Target, the pyrroloquinoline quinone biosynthesis peptide chaperone PqqD from Pseudomonadota: MTSPTLPTPEHRYVINPLFLFRWEASQNAHVLLYPEGVVKLNASAASILKLCNGTYNVTQMVDHLSERYDGSPRELIGQSLIKFLEAADAKGWINAVA

Starting binder, a nanobody: QVQLVQSGGGLVQAGGSLRLSCAASVRVSSIIAIGWYRQAPGKQRELVADINIFGALNYADSGKGRFTISRDNAKNTVYLQMNRLKPEDTAVYYCHAQIGWTADDGAWGQGTQVTVSS

The site combined a helical surface of the target, including S44, I48, L65, I77, S80 and F84, with the short stretch from V39 to N42 and the loop residues Y69, S72 and W93. The binder's CDR2 rested on the helices through I53 and F54, while its CDR3 ran along target K40 and N42 and placed W101 against target F84 and W93. Both chains are numbered sequentially, without an antibody scheme. Every structure and binding effect described here was computed, not measured.

The first variant carried N58S, at a CDR2 position with no lasting contact with the target. The change was predicted to be harmless. Serine made no contact either, so shortening this polar side chain apparently mattered little, and the starting design remained the current lead.

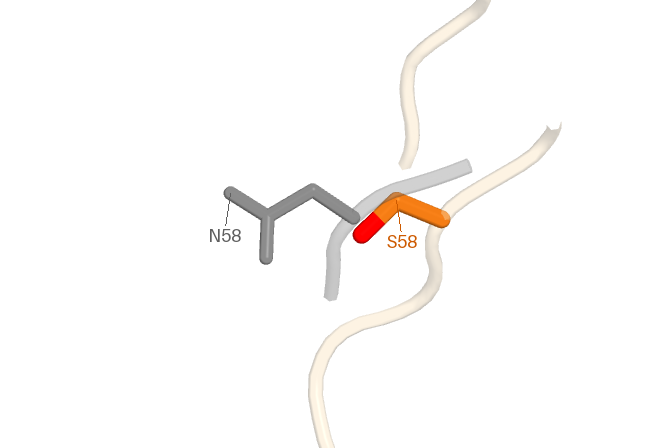
N58S is shown with the old side chain gray and the new one orange; target residues, blue in these close-ups, are too distant to appear. Each close-up shows one of several predicted models, with close polar atoms joined by dashes; the description keeps to bonds found in a majority of the models.

I99L altered a CDR3 residue that also stood clear of the target. It too was predicted to be harmless, and was not kept. Leucine stayed out of the interface, and new contacts from binder I53 to target S44 and from binder W101 to target K83 brought no evident benefit.

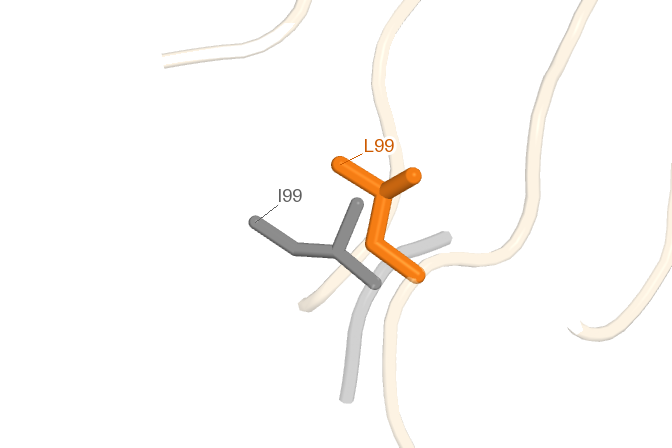
I99L is shown, with no target residue near enough to draw.

In G55V/A103S, the glycine had only grazed target S72 and L76, while the alanine had lain against target K40 and shared a backbone hydrogen bond with it. The pair was predicted to be harmful and was dropped. V55 packed against target L76, and S103 retained the alanine's contacts. A branched residue may have strained a turn suited to glycine, or serine may have fitted poorly beside the lysine's hydrocarbon stem, but the two effects could not be separated.

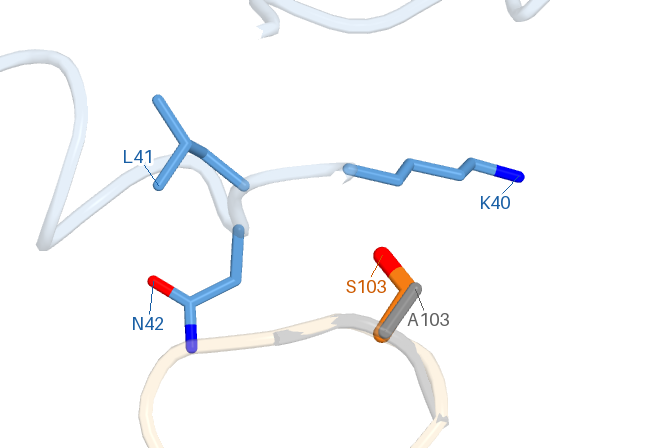
A103S is shown beside target K40, L41 and N42.

L57I/Q98E combined a change at a CDR2 leucine outside the interface with one at a CDR3 glutamine that rested on target N42. Predicted to be helpful, this variant became the current lead. I57 still made no contact, but E98 added a hydrogen bond to target N42, and binder W101 reached target K83. A carboxylate is a good acceptor for an asparagine's amide hydrogens, which offered a plausible explanation, although neither change was tested alone.

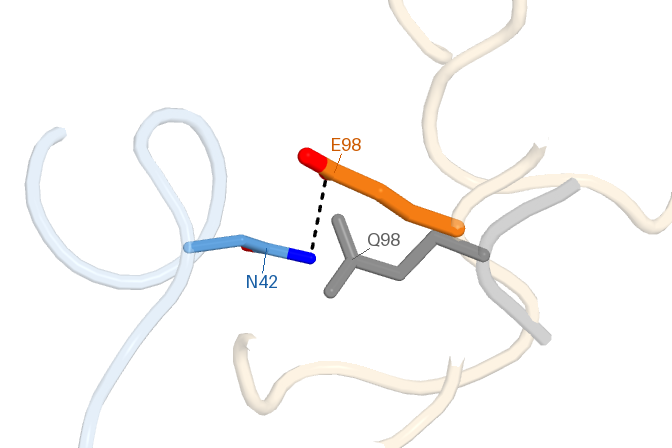
Q98E is shown beside target N42.

W101I replaced a tryptophan that touched target S44, A45, K83, F84 and W93 and formed a backbone hydrogen bond with target N42. This substitution was predicted to be very harmful and was discarded. Isoleucine still met target F84 and W93, but shifted toward A87, A88 and K91. Both its own bond to target N42 and that of binder E98 disappeared. Hydrophobicity alone was evidently insufficient, and the broad indole ring probably helped hold CDR3 in register.

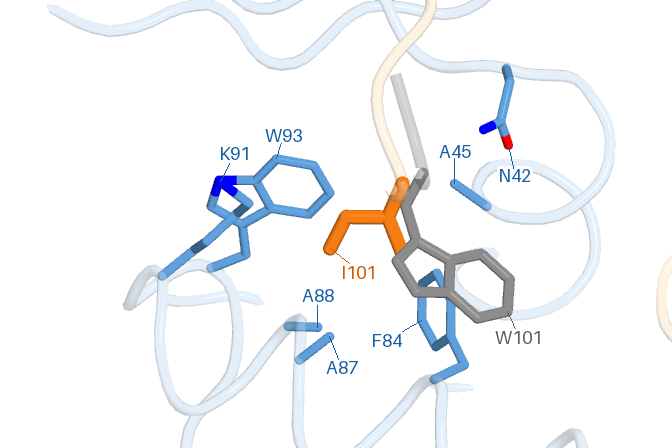
W101I is shown among target N42, A45, F84, A87, A88, K91 and W93.

I99L was then tried in the current lead, where the isoleucine still lay away from the target. Again the change was predicted to be harmless and was left out. Leucine made no steady contact, suggesting that either isomer served equally well.

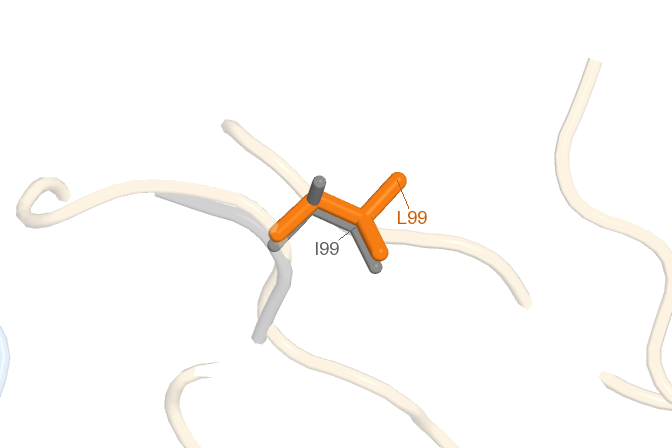
I99L is shown again, with no target residue within drawing range.

I34V/N58S/A103V changed two residues outside the interface, in CDR1 and CDR2, along with the alanine on target K40. Together they were predicted to be helpful, and all three entered the current lead. V34 and S58 made no contacts, and V103 preserved both the packing and the backbone bond with target K40. Binder E98 exchanged its hydrogen bond to target N42 for bonds to S44 and the A43 backbone, while binder I53 took over from F54 and W101 in packing on target S44. Valine favors an extended backbone and may have suited the pairing with K40. Since N58S had been neutral earlier, the valines were the likelier contributors, but neither was isolated.

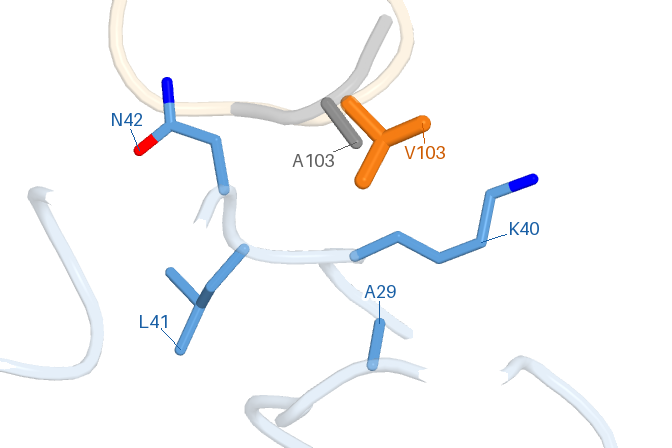
A103V is shown with target A29, K40, L41 and N42.

F54D/G55M/T102E altered both binding loops. The phenylalanine had nestled among target I48, L65, Y69, I77 and S80, with its backbone bonded to S72; the glycine had brushed target S72 and L76; and the threonine had leaned on target W93. The combination was predicted to be severely harmful and was rejected. No reliable binding pose emerged. Placing a carboxylate in a largely nonpolar pocket was a likely cause, though the other changes could have contributed.

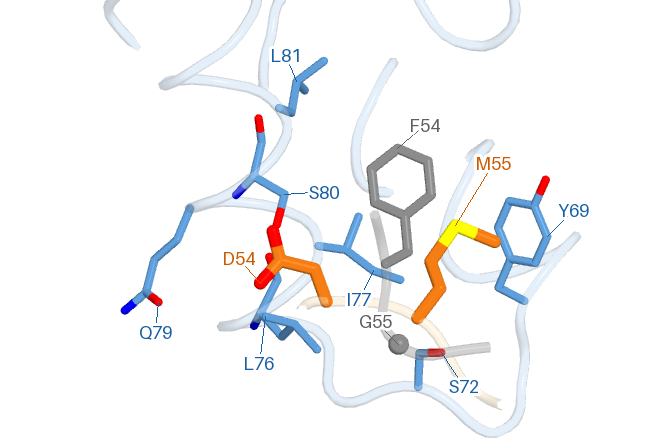
F54D and G55M are laid onto the earlier design's pose, near target Y69, S72, L76, I77, Q79, S80 and L81.

F54W put a larger ring in place of the same pocket-filling phenylalanine. This change was predicted to be harmful, so phenylalanine stayed. Tryptophan reached the same pocket residues, added target S44 and formed a hydrogen bond to target S80. However, the backbone bond to target S72 was gone, and neighboring binder I53 lost its packing on target S44 and S80 and its backbone bond to S80. The extra bulk seemed to be accommodated only by displacing the loop.

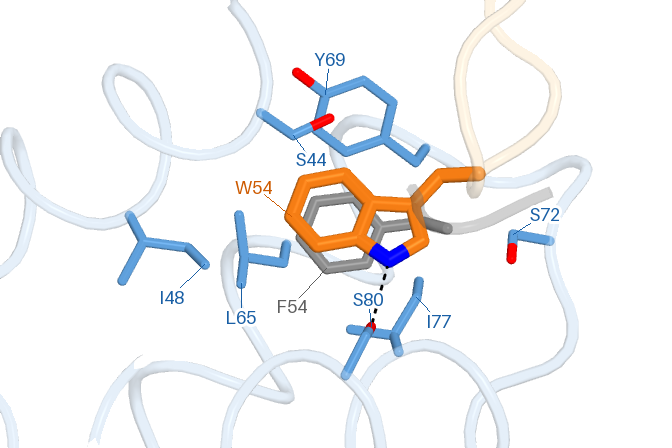
F54W is shown among target S44, I48, L65, Y69, S72, I77 and S80.

I53L/F54H/E98F replaced the isoleucine on target S44 and S80, the phenylalanine in the pocket, and the glutamate that touched target N42 and bonded to A43 and S44. The variant was predicted to be highly harmful and went no further. Its position on the target could not be modelled with confidence. Histidine is smaller and more polar than phenylalanine, and F98 could not supply the glutamate's hydrogen bonds, but no single change could be blamed.

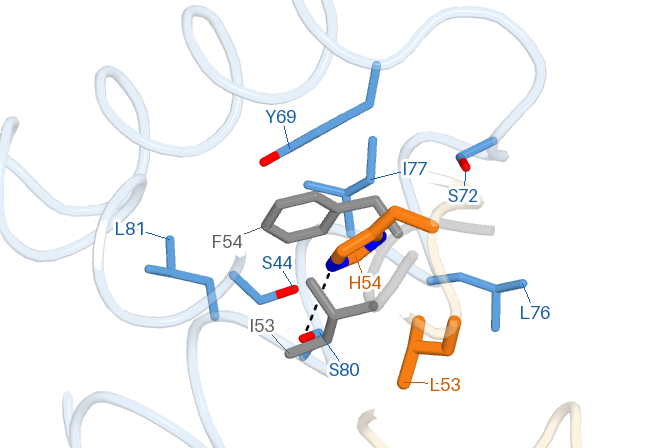
F54H and I53L are shown with target S44, Y69, S72, L76, I77, S80 and L81.

S29G/I53N changed a CDR1 serine at the fringe of target K83 and the isoleucine that packed on target S44 and S80. These changes were predicted to be strongly harmful and were not adopted. G29 gained a backbone hydrogen bond to target K83, and N53 bonded to target S44 while keeping the backbone bond to S80. The isoleucine's packing was lost, however, as were the bonds from binder E98 to target A43 and S44, although E98 regained its bond to N42. The new polar contacts may have been poor compensation for the nonpolar one.

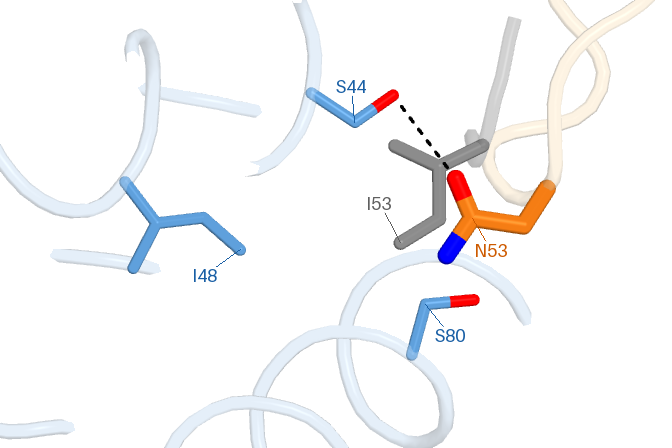
I53N is shown beside target S44, I48 and S80.

In A56P/D104W, the alanine had rested on target Y69 and the aspartate had only skimmed target K40. The pair was predicted to be very harmful, leaving the current lead unchanged. P56 still touched target Y69, whereas W104 found no steady partner. CDR2 rearranged: binder F54 left target Y69, and binder I53 lost its backbone bond to target S80 and moved from S44 toward L76. Proline's rigid backbone may have distorted the loop, and removing a negative charge near the target lysine may have added to the cost.

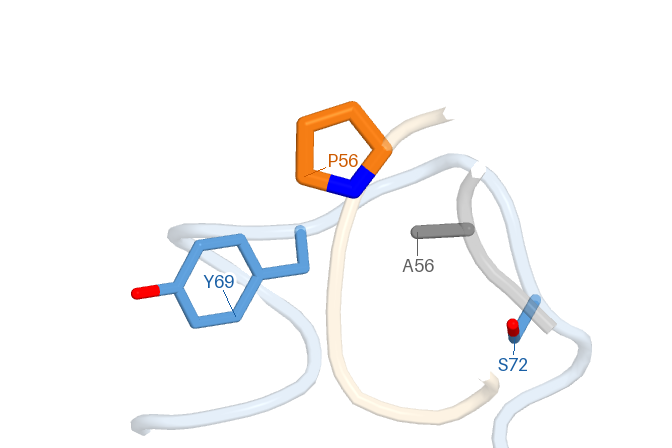
A56P is shown beside target Y69 and S72.

A33G removed a CDR1 methyl group that made only glancing contact with target S44. The deletion was predicted to be harmful, and alanine was retained. Glycine did not reach the target, and binder E98 lost its bond to the target's A43 backbone. The methyl group may have supported nearby side chains or limited backbone flexibility.

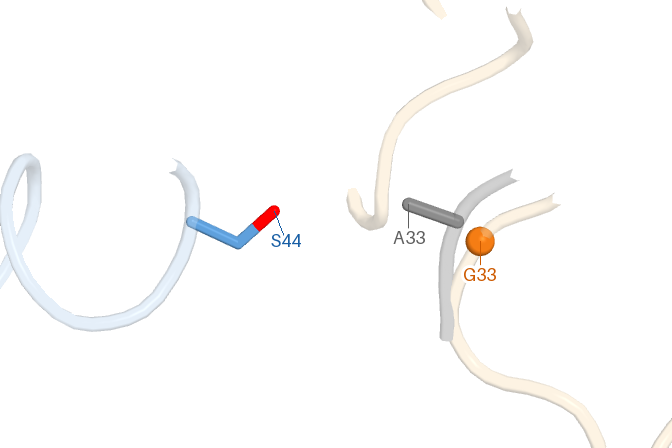
A33G is shown near target S44.

I31L exchanged a CDR1 isoleucine that had no lasting target contact for its isomer. It was predicted to be helpful and joined the current lead. Leucine itself stayed off the target, but adjacent binder S30 gained a backbone hydrogen bond to target K83. Binder I53 moved from target S44 to K83, binder F54 regained target S44, and binder E98 gave up its bonds to target A43 and S44. The benefit was probably indirect, arising from how the loops settled around the leucine.

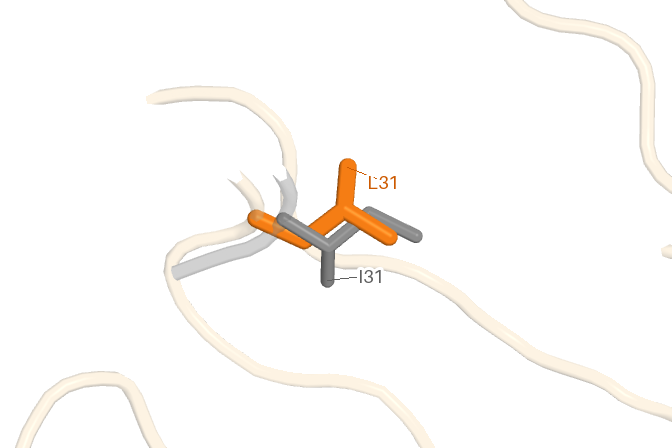
I31L is shown, with no target residue close enough to include.

I53N was next tested alone, replacing an isoleucine that now packed on target S80 and K83 and bonded to S80 through its backbone. By itself it was predicted to be severely harmful, and it was discarded. Asparagine formed hydrogen bonds to target S44 and S80 but lost the packing and the backbone bond. This supported the earlier inference that the position needed nonpolar bulk, even among serines. A polar group must shed water to enter an interface, and its new bonds may not repay that cost.

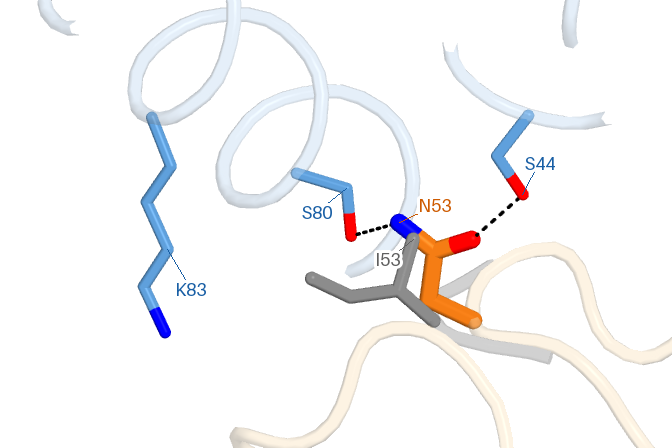
I53N is shown with target S44, S80 and K83.

I32L/I53L/W101N changed a CDR1 isoleucine that lightly touched target N42, S44 and K83, the isoleucine on target S80 and K83, and the tryptophan spanning target S44, A45, I48, K83, F84 and W93. The set was predicted to be highly harmful and was not carried forward. L32 made no steady contact, L53 kept target S80 but traded K83 for S44, and binder S30 lost its bond to target K83. N101 preserved the backbone bond to target N42 but packed only on F84 and W93. Loss of the indole was the likeliest cause, consistent with W101I, though the leucines could not be cleared.

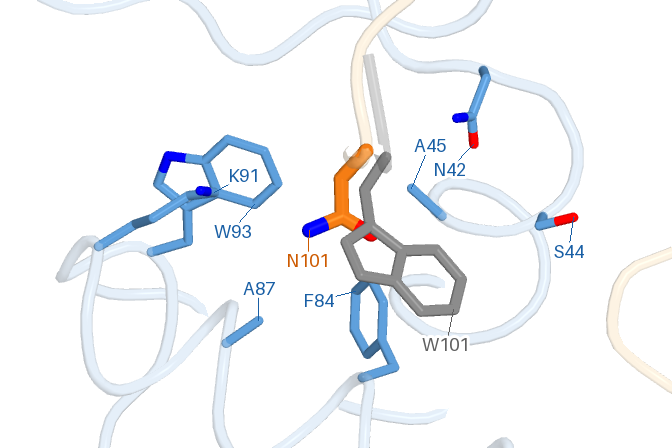
W101N is shown among target N42, S44, A45, F84, A87, K91 and W93.

The best design overall carried I31L/I34V/L57I/N58S/Q98E/A103V. It was predicted to bind far better than the starting nanobody, with a confidently modelled interface.

Final binder: QVQLVQSGGGLVQAGGSLRLSCAASVRVSSLIAVGWYRQAPGKQRELVADINIFGAISYADSGKGRFTISRDNAKNTVYLQMNRLKPEDTAVYYCHAEIGWTVDDGAWGQGTQVTVSS

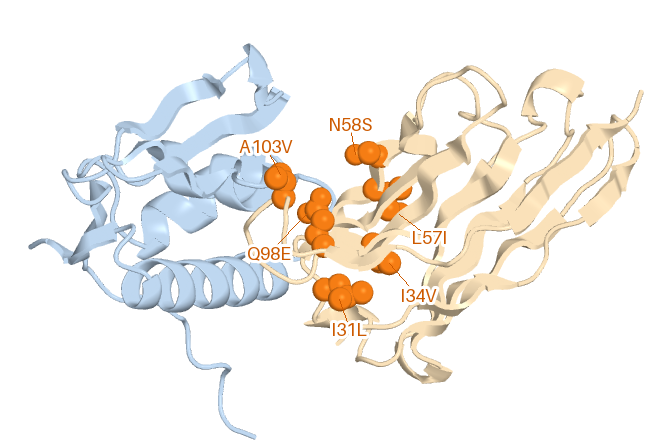
The final complex is shown with the target pale blue, the binder pale orange and the side chains that differ from the start as orange spheres.

Against this target, the predictions favored two aromatic anchors: phenylalanine at binder position 54, in the pocket lined by target I48, L65, Y69 and I77, and tryptophan at 101, spread across target A45, F84 and W93. They also favored isoleucine at binder position 53, against target S80 and K83. Backbone hydrogen bonds framed these side chains, joining binder S30, I53 and F54 to target K83, S80 and S72, and CDR3 to target K40 and N42. Glutamate at binder 98, beside target N42, and valine at 103, on target K40, belonged to helpful combinations, while leucine at 31 helped from outside the interface.

The predictions disfavored enlarging binder F54, shrinking W101, making I53 polar or trimming A33 to glycine. Polar residues at 54, side chains at 55 and proline at 56 appeared only in harmful combinations, so they warranted caution on weaker evidence. Overall, the favored designs kept the nonpolar core intact and made conservative changes around it.